# Editing a nanobody against a Paracoccaceae sulfite reductase

Target, sulfite reductase from Paracoccaceae: MARAFQPKVLTANHLRSGAVVWRTVDGRWSADPREAELLTDEADAEVLLLKAQGEALEVIGPYLAEARPGLQGPELVHIRERLRATGPSAGLRVTQLEAL

Starting nanobody, numbered sequentially along the chain: QVQLQESGGGLVQAGGSLRLSCAASGHTDSLRAVGWFRQAPGKEREFVGAIFLISGRASYADSVKDRFTISRDNAKNTVYLEMNNLKPEDTAVYYCAAIPYVTRHLHREEVYDYWGQGTQVTVSS

Predicted starting complex, target first:
């Protein structure tokens, strides 16, 4: 039996705004999920997650979420992640500026 | 689902310029990147350059990066390859290819889902 790495996106919340953000190929955090890198190589994903965990002055809670290609950017496989990507914390919110 | 059509190929003298177009049709809203590849007779297909459609960032193979420019017009679902200071070694069939996600591996032809039929570019000495 073999286990295949499932594609992922690297996501977090922006420290100051609380916005849902996505890791881009060029190392930025974007609020536009269409810029999110779809990670298909497990080693790349592990390295990028470790790097993101070291960016606590910019983002909080970085993690890998299972995804596949989709019309509005990567399609999150799990419903909870889809709700996060389209919910109140997507984009800039004033109340999120006070979170650490 | 997505069809790609290259155009703008032809015969040009060395030192000249040519602009190729890659027009996309079908389910184009999902596309995220377009790459250009070329294949000279008897050689393997090689990467020329690529563009991320949302950001507009482009990258190029070392052999062309000071002479070629990739741009896009998302309203027309078209990507352009502007080729300047053409050399006889640029003679090839040029292909555009597209992918519905963002990856750092755009130089790898195997990541692309959609391919055009190619357009011939011939650079005479």
């Amino acid at each position: 039996m073999a286990r295949a790495f499932q594609p992922k996106v690297l996501t977090a919340n922006h420290l100051r705004s609380g916005a849902v953000v996505w890791r881009t190929v060029d190392g930025r955090w974007s609020a536009d999920p269409r810029e999110a890198e779809l990670l298909t190589d497990e080693a790349d994903a592990e390295v990028l997650l470790l790097k993101a965990q070291g960016e606590a002055l910019e983002v909080i809670g970085p993690y890998l979420a299972e995804a596949r290609p989709g019309l509005q950017g990567p399609e999150l496989v799990h419903i909870r992640e889809r709700l996060r990507a389209t919910g109140p914390s997507a984009g800039l919110r004033v109340t999120q500026l006070e979170a650490l | 689902q997505v069809q790609l059509q290259e155009s703008g190929g032809g015969l040009v003298q060395a030192g000249g310029s040519l602009r190729l177009s890659c027009a996309a049709s079908g389910h184009t809203d999902s596309l995220r990147a377009v790459g250009w590849f070329r294949q000279a007779p008897g050689k393997e297909r090689e990467f020329v350059g690529a563009i991320f459609l949302i950001s507009g960032r482009a990258s190029y193979a070392d052999s062309v990066k000071d002479r070629f420019t990739i741009s896009r017009d998302n309203a027309k679902n078209t990507v352009y390859l502007e080729m300047n200071n053409l050399k006889p070694e640029d003679t090839a069939v040029y292909y555009c290819a597209a992918i519905p996600y963002v990856t750092r591996h755009l130089h790898r032809e195997e990541v692309y889902d959609y391919w055009g039929q190619g357009t011939q570019v011939t650079v005479s000495s």

All structures and binding outcomes here are computational predictions; none comes from an assay.

## R32->K

Would you keep the R32->K mutant or drop it? Drop it; predicted binding suffers badly. In CDR1, R32 rests against target R34 and hydrogen-bonds to the backbone of target L71. With lysine, no reliable complex emerges. The charge is preserved, so arginine's reach and flat, hydrogen-bonding tip probably matter.

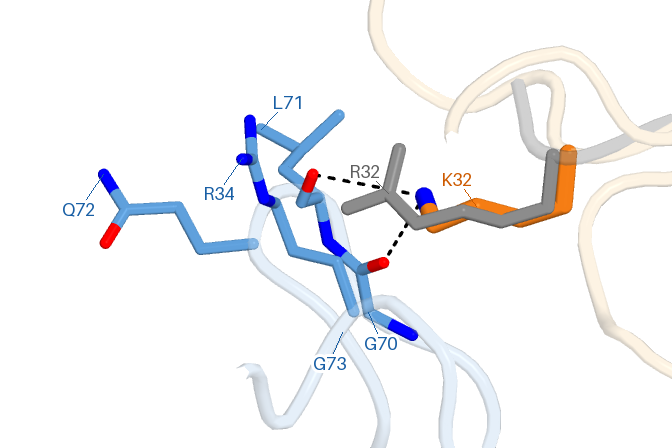
R32->K near target R34 and L71, with the old side chain gray, the new one orange and target residues blue. Here and below, any dashes link polar atoms that lie close in one sampled model; the description keeps to bonds found in a majority of the models.

## I54->R/P100->V

Is complex formation favoured or disfavoured by I54->R/P100->V? Strongly disfavoured, the prediction says. CDR2's I54 lies against target R34 and E35, while CDR3's P100 only grazes target P69. The mutant has no dependable placement, and either edit could be responsible.

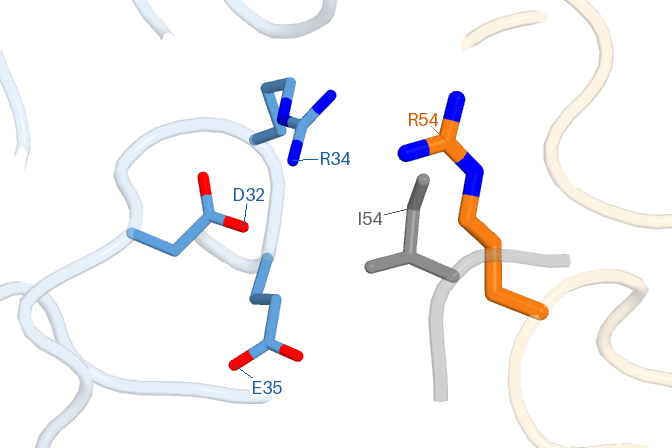
I54->R beside target D32, R34 and E35.

## S30->K/F52->V

Would S30->K/F52->V help or hurt the interaction? It is predicted to hurt greatly. S30 in CDR1 touches target L71, and F52 in CDR2 covers target V25. The mutant's binding mode is unresolved. Lysine may crowd L71, or valine may be too short to replace the ring's hydrophobic contact.

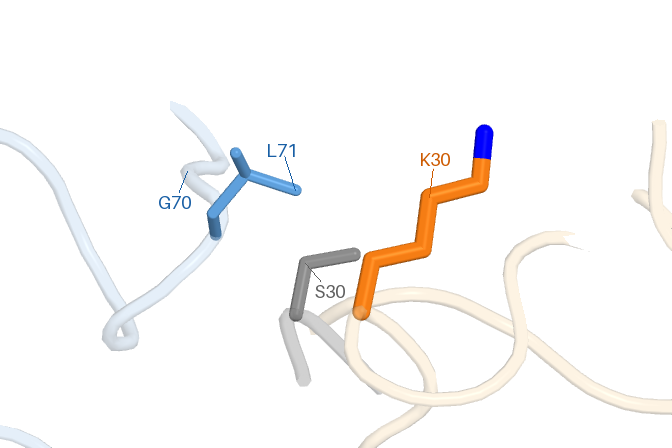
S30->K near target G70 and L71.

## V102->H/R104->F

Is the V102->H/R104->F mutant a stronger binder? No, it is predicted to be far weaker. In CDR3, V102 nestles against target V25, A36 and E37 and pairs backbone to backbone with L38, while R104 forms a salt bridge with E37. No convincing complex remains. Histidine may be too bulky, and phenylalanine cannot pair with an acid.

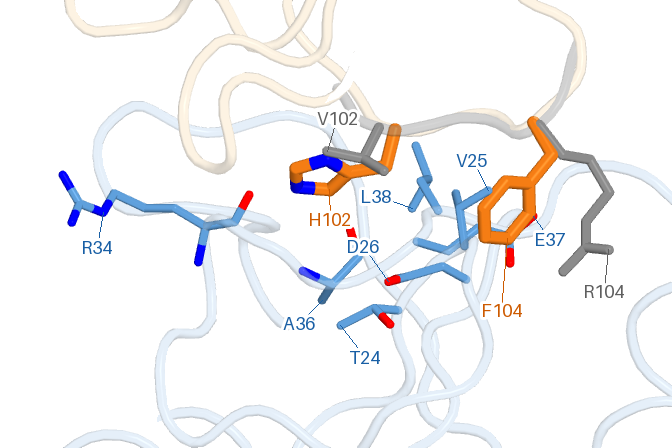
V102->H/R104->F overlaid on the parent's pose, near target V25, A36, E37 and L38.

## S30->G/V102->N

Could S30->G/V102->N boost affinity? Yes, predicted binding improves. N102 keeps the backbone bond to target L38, packs against A36 and adds hydrogen bonds to the backbone of R34, E35 and A36. G30 only brushes target L71, while binder R32 gains a bond to the backbone of target G70.

A small amide plausibly suits this exposed backbone better than valine, although the two edits cannot be credited separately. This mutant becomes the parent sequence.

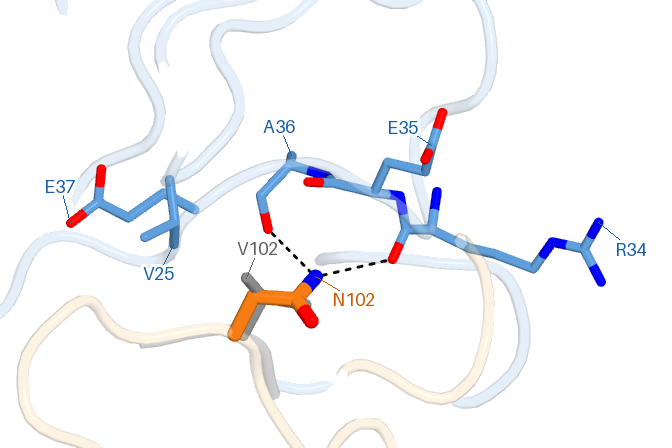
V102->N among target V25, R34, E35, A36 and E37.

## G30->A/R32->K

Hypothetically, would G30->A/R32->K make binding worse or better? Much worse, as modelled. G30 sits at the edge of target L71, and R32 bonds to the backbone of G70 and L71. The mutant finds no reliable pose. R32->K is already damaging alone, so this says little about alanine.

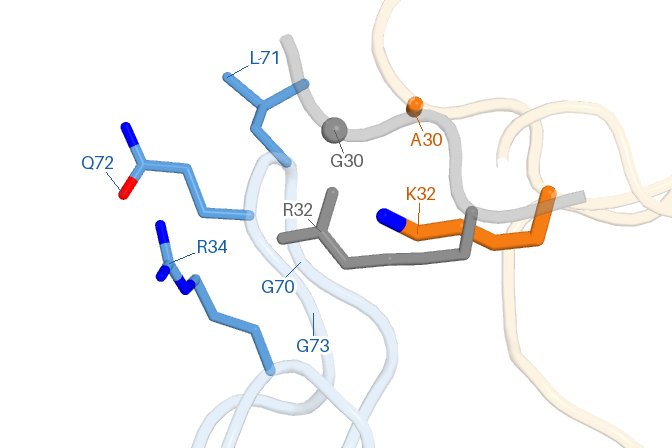
G30->A/R32->K near target R34, G70 and L71.

## G30->H/R32->K

Would you keep or drop G30->H/R32->K? Drop it; computed binding falls sharply. Histidine adds a ring where glycine skims target L71, and the complex is again unresolved. Losing R32's hold on the target's G70–L71 backbone is probably explanation enough.

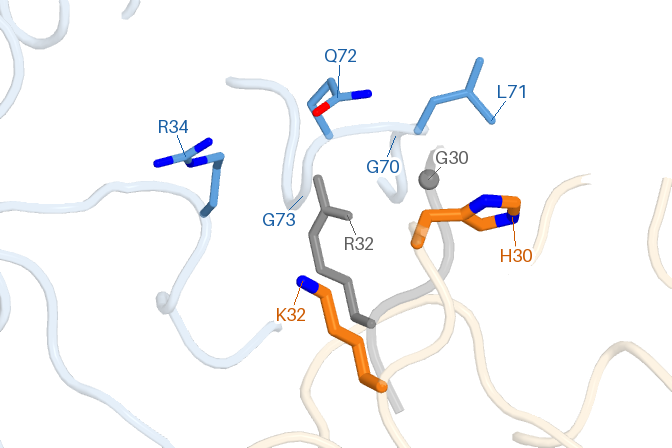
G30->H/R32->K beside target R34, G70 and L71.

## S55->T

Does S55->T favour or disfavour complex formation? Neither; the prediction is about level. S55 in CDR2 lightly touches target R28 and E35. Threonine's extra methyl group lets it pack against E35, apparently to little benefit. The parent sequence keeps serine.

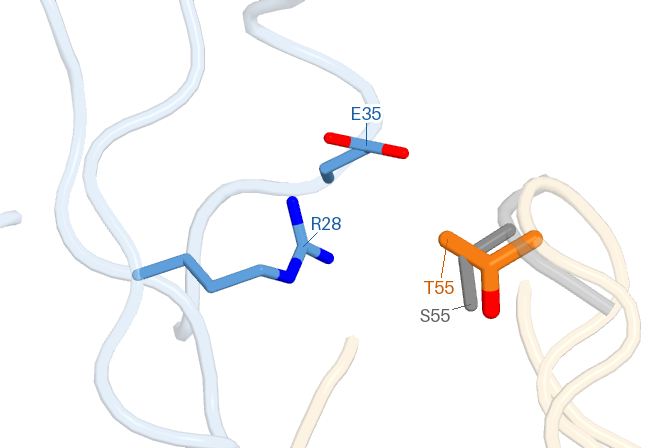
S55->T near target R28 and E35.

## I54->L/T103->D

Would I54->L/T103->D help or hurt? Hurt, and by a wide predicted margin. L54 keeps contact with target R34 but loses E35. In CDR3, T103 grazes target V25 and E37, whereas D103 grazes V25, L38 and T40.

Elsewhere, binder R32 trades its bond to target G70 for one to the R34 backbone. Binder R57 loses its salt bridge with target D26, though it also escapes the like charge of R28. Altered branching at 54 or an acid near target E37 could be shifting the interface.

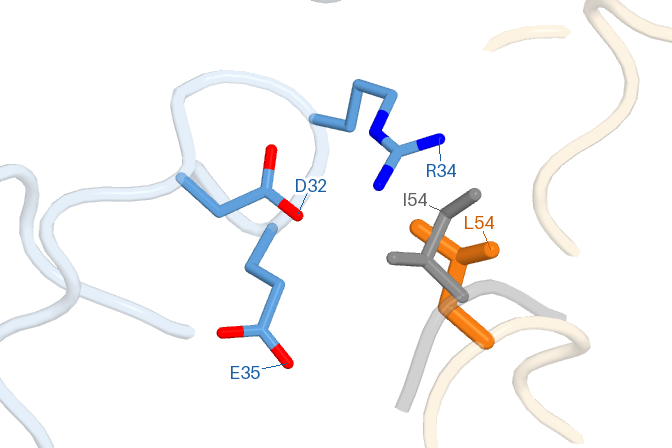
I54->L beside target D32, R34 and E35.

## R32->Y

Is R32->Y a stronger binder? No, its expected binding is much weaker. Tyrosine replaces the arginine that lies against target R34 and bonds to G70 and L71, and no trustworthy pose results. With lysine also unfavourable, neither charge nor a flat shape alone seems sufficient.

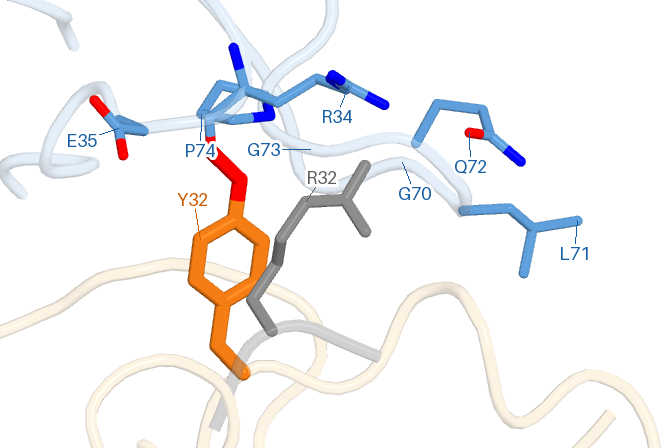
R32->Y near target R34, G70 and L71.

## I54->R

Could I54->R raise affinity? No, it is predicted to lower it steeply. Isoleucine's compact contact with target R34 and E35 gives way to an unresolved complex. Arginine might pair with E35, but its length and its charge beside R34 probably outweigh that. This edit alone could account for the I54->R/P100->V result.

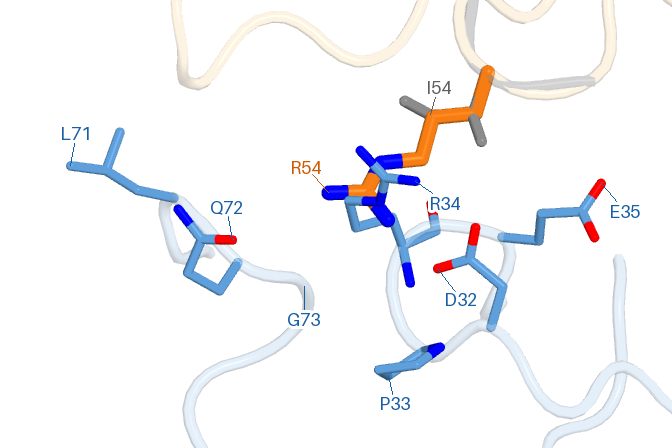
I54->R overlaid on the parent's pose, near target D32, R34 and E35.

## P100->Q

Would P100->Q make binding worse or better? Better, according to the prediction. Proline and glutamine both make only glancing contact with target P69, so the contacts do not explain the gain. Removing proline's backbone constraint may let CDR3 settle more comfortably. Q100 joins the parent sequence.

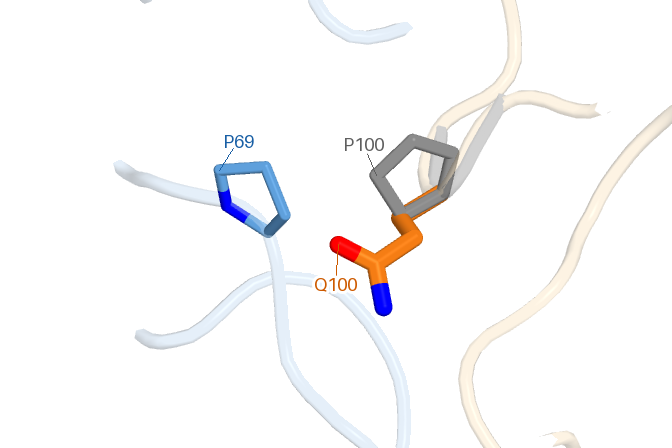
P100->Q beside target P69.

## A33->I/S55->T

Would you keep or drop A33->I/S55->T? Keep it; predicted binding improves, and both edits enter the parent sequence. Position 33 in CDR1 has no consistent target contact with either side chain. T55 packs against target E35, while I54 loses its packing on E35 and N102 its packing on A36.

These contacts do not explain the gain. S55->T alone is neutral in an earlier parent, so I33 may support the loops from within, by itself or together with T55.

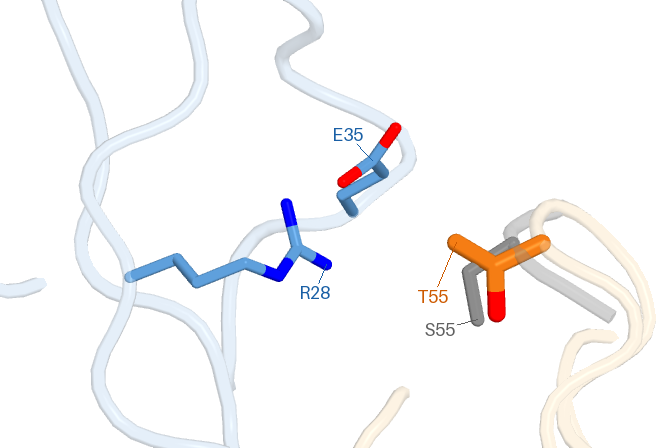
S55->T next to target R28 and E35.

## N102->D/T103->L

Is complex formation favoured by N102->D/T103->L? No, it is heavily disfavoured in the model. N102 bonds to the target backbone from R34 to A36, while T103 skims V25 and E37. The mutant cannot be placed reliably. Aspartate lacks asparagine's side-chain hydrogen-bond donor and brings negative charge near target E35 and E37, though leucine's bulk may also contribute.

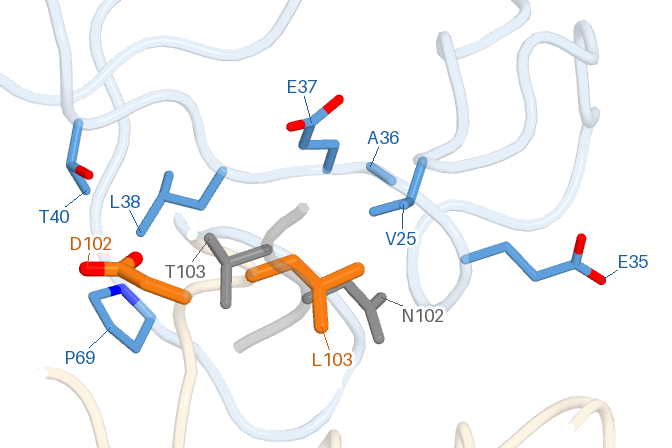
N102->D/T103->L overlaid on the parent's pose, near target V25, E35, A36 and E37.

## Y101->W/N102->K

Would Y101->W/N102->K help or hurt? It is expected to hurt severely. CDR3's Y101 lies against target L38 and P69, next to N102's backbone bonds. No credible pose survives. Both replacements are larger, so either may overfill its site.

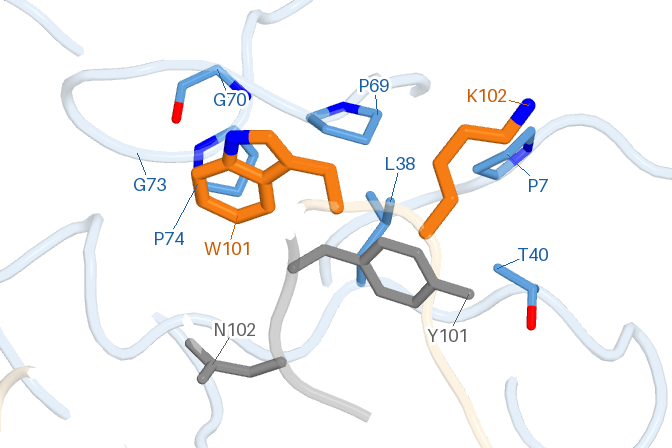
Y101->W/N102->K overlaid on the parent's pose, near target L38, T40 and P69.

## F52->L/I54->T

Is F52->L/I54->T a stronger binder? No, it is computed to be far weaker. L52 loses the contact F52 makes with target V25, while T54 still touches R34. Binder R32 also stops packing against target R34, and binder R57 against D26. Smaller side chains probably loosen this patch, although neither edit is isolated.

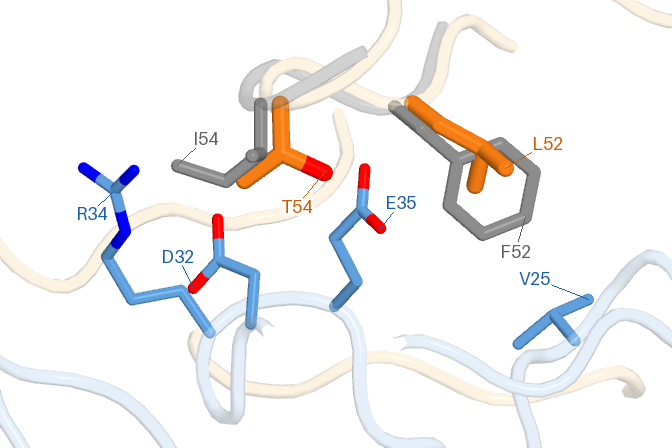
F52->L/I54->T near target V25, R34 and E35.

## Y101->H/R104->T

Could Y101->H/R104->T boost affinity? No, a large loss is predicted. Y101 covers target L38 and P69. By now R104 supplements its salt bridge to target E37 with a backbone hydrogen bond to that residue and packing against L48. The mutant's pose is uncertain. Histidine offers less hydrophobic surface, and threonine has neither arginine's charge nor its reach.

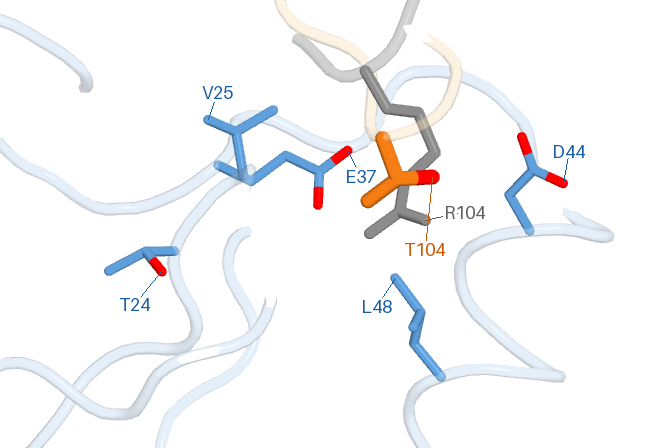
R104->T near target E37, D44 and L48.

## R32->Y/T103->R

Would R32->Y/T103->R make binding worse or better? Far worse, by prediction. R32 holds the target's G70–L71 backbone, T103 lightly touches V25 and E37, and the mutant yields no dependable complex. R103 might complement E37, but R32->Y is so damaging alone that any benefit could be hidden.

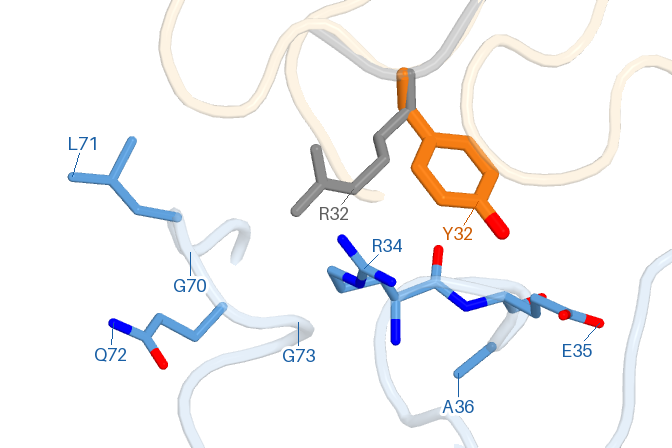
R32->Y overlaid on the parent's pose, near target R34, G70 and L71.

## What this target wants

The best design carries S30->G/A33->I/S55->T/P100->Q/V102->N. It is predicted to bind far better than the starting nanobody, with a confidently modelled interface.

Its sequence: QVQLQESGGGLVQAGGSLRLSCAASGHTDGLRIVGWFRQAPGKEREFVGAIFLITGRASYADSVKDRFTISRDNAKNTVYLEMNNLKPEDTAVYYCAAIQYNTRHLHREEVYDYWGQGTQVTVSS

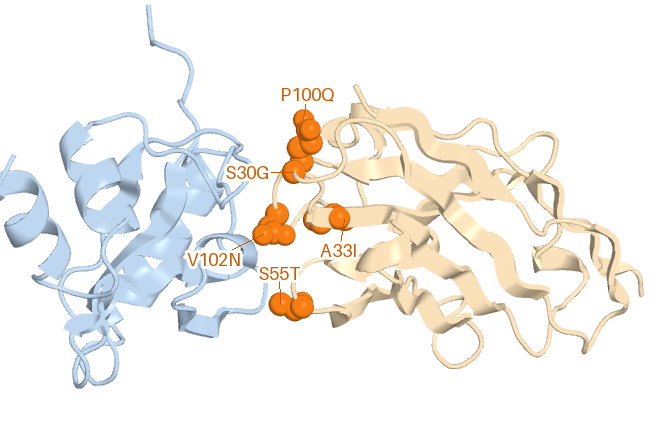
The final complex, with the target pale blue, the binder pale orange and side chains that differ from the start as orange spheres.

The predictions favour hydrogen bonds to exposed target backbone. Binder R32 supplies them at G70 and L71, and a small, neutral amide at binder position 102 supplies them from R34 to A36 while its main chain pairs with L38.

Around these sit hydrophobic contacts: binder F52 on target V25, I54 on R34, and Y101 on L38 and P69. Target acids meet basic or polar partners, with D26 taking binder R57, E37 taking R104 and D44 taking H105. Positions 57 and 105 are never edited, so their importance is inferred from contacts alone. At the margins, the predictions favour glutamine over proline at 100 and accept G30, I33 and T55 as parts of beneficial pairs.

The clearest edits to avoid are lysine or tyrosine at 32 and arginine at 54, each predicted to be damaging alone. Paired edits also argue, less directly, against shrinking F52, replacing Y101 or R104, and putting a bulky or charged side chain at 102.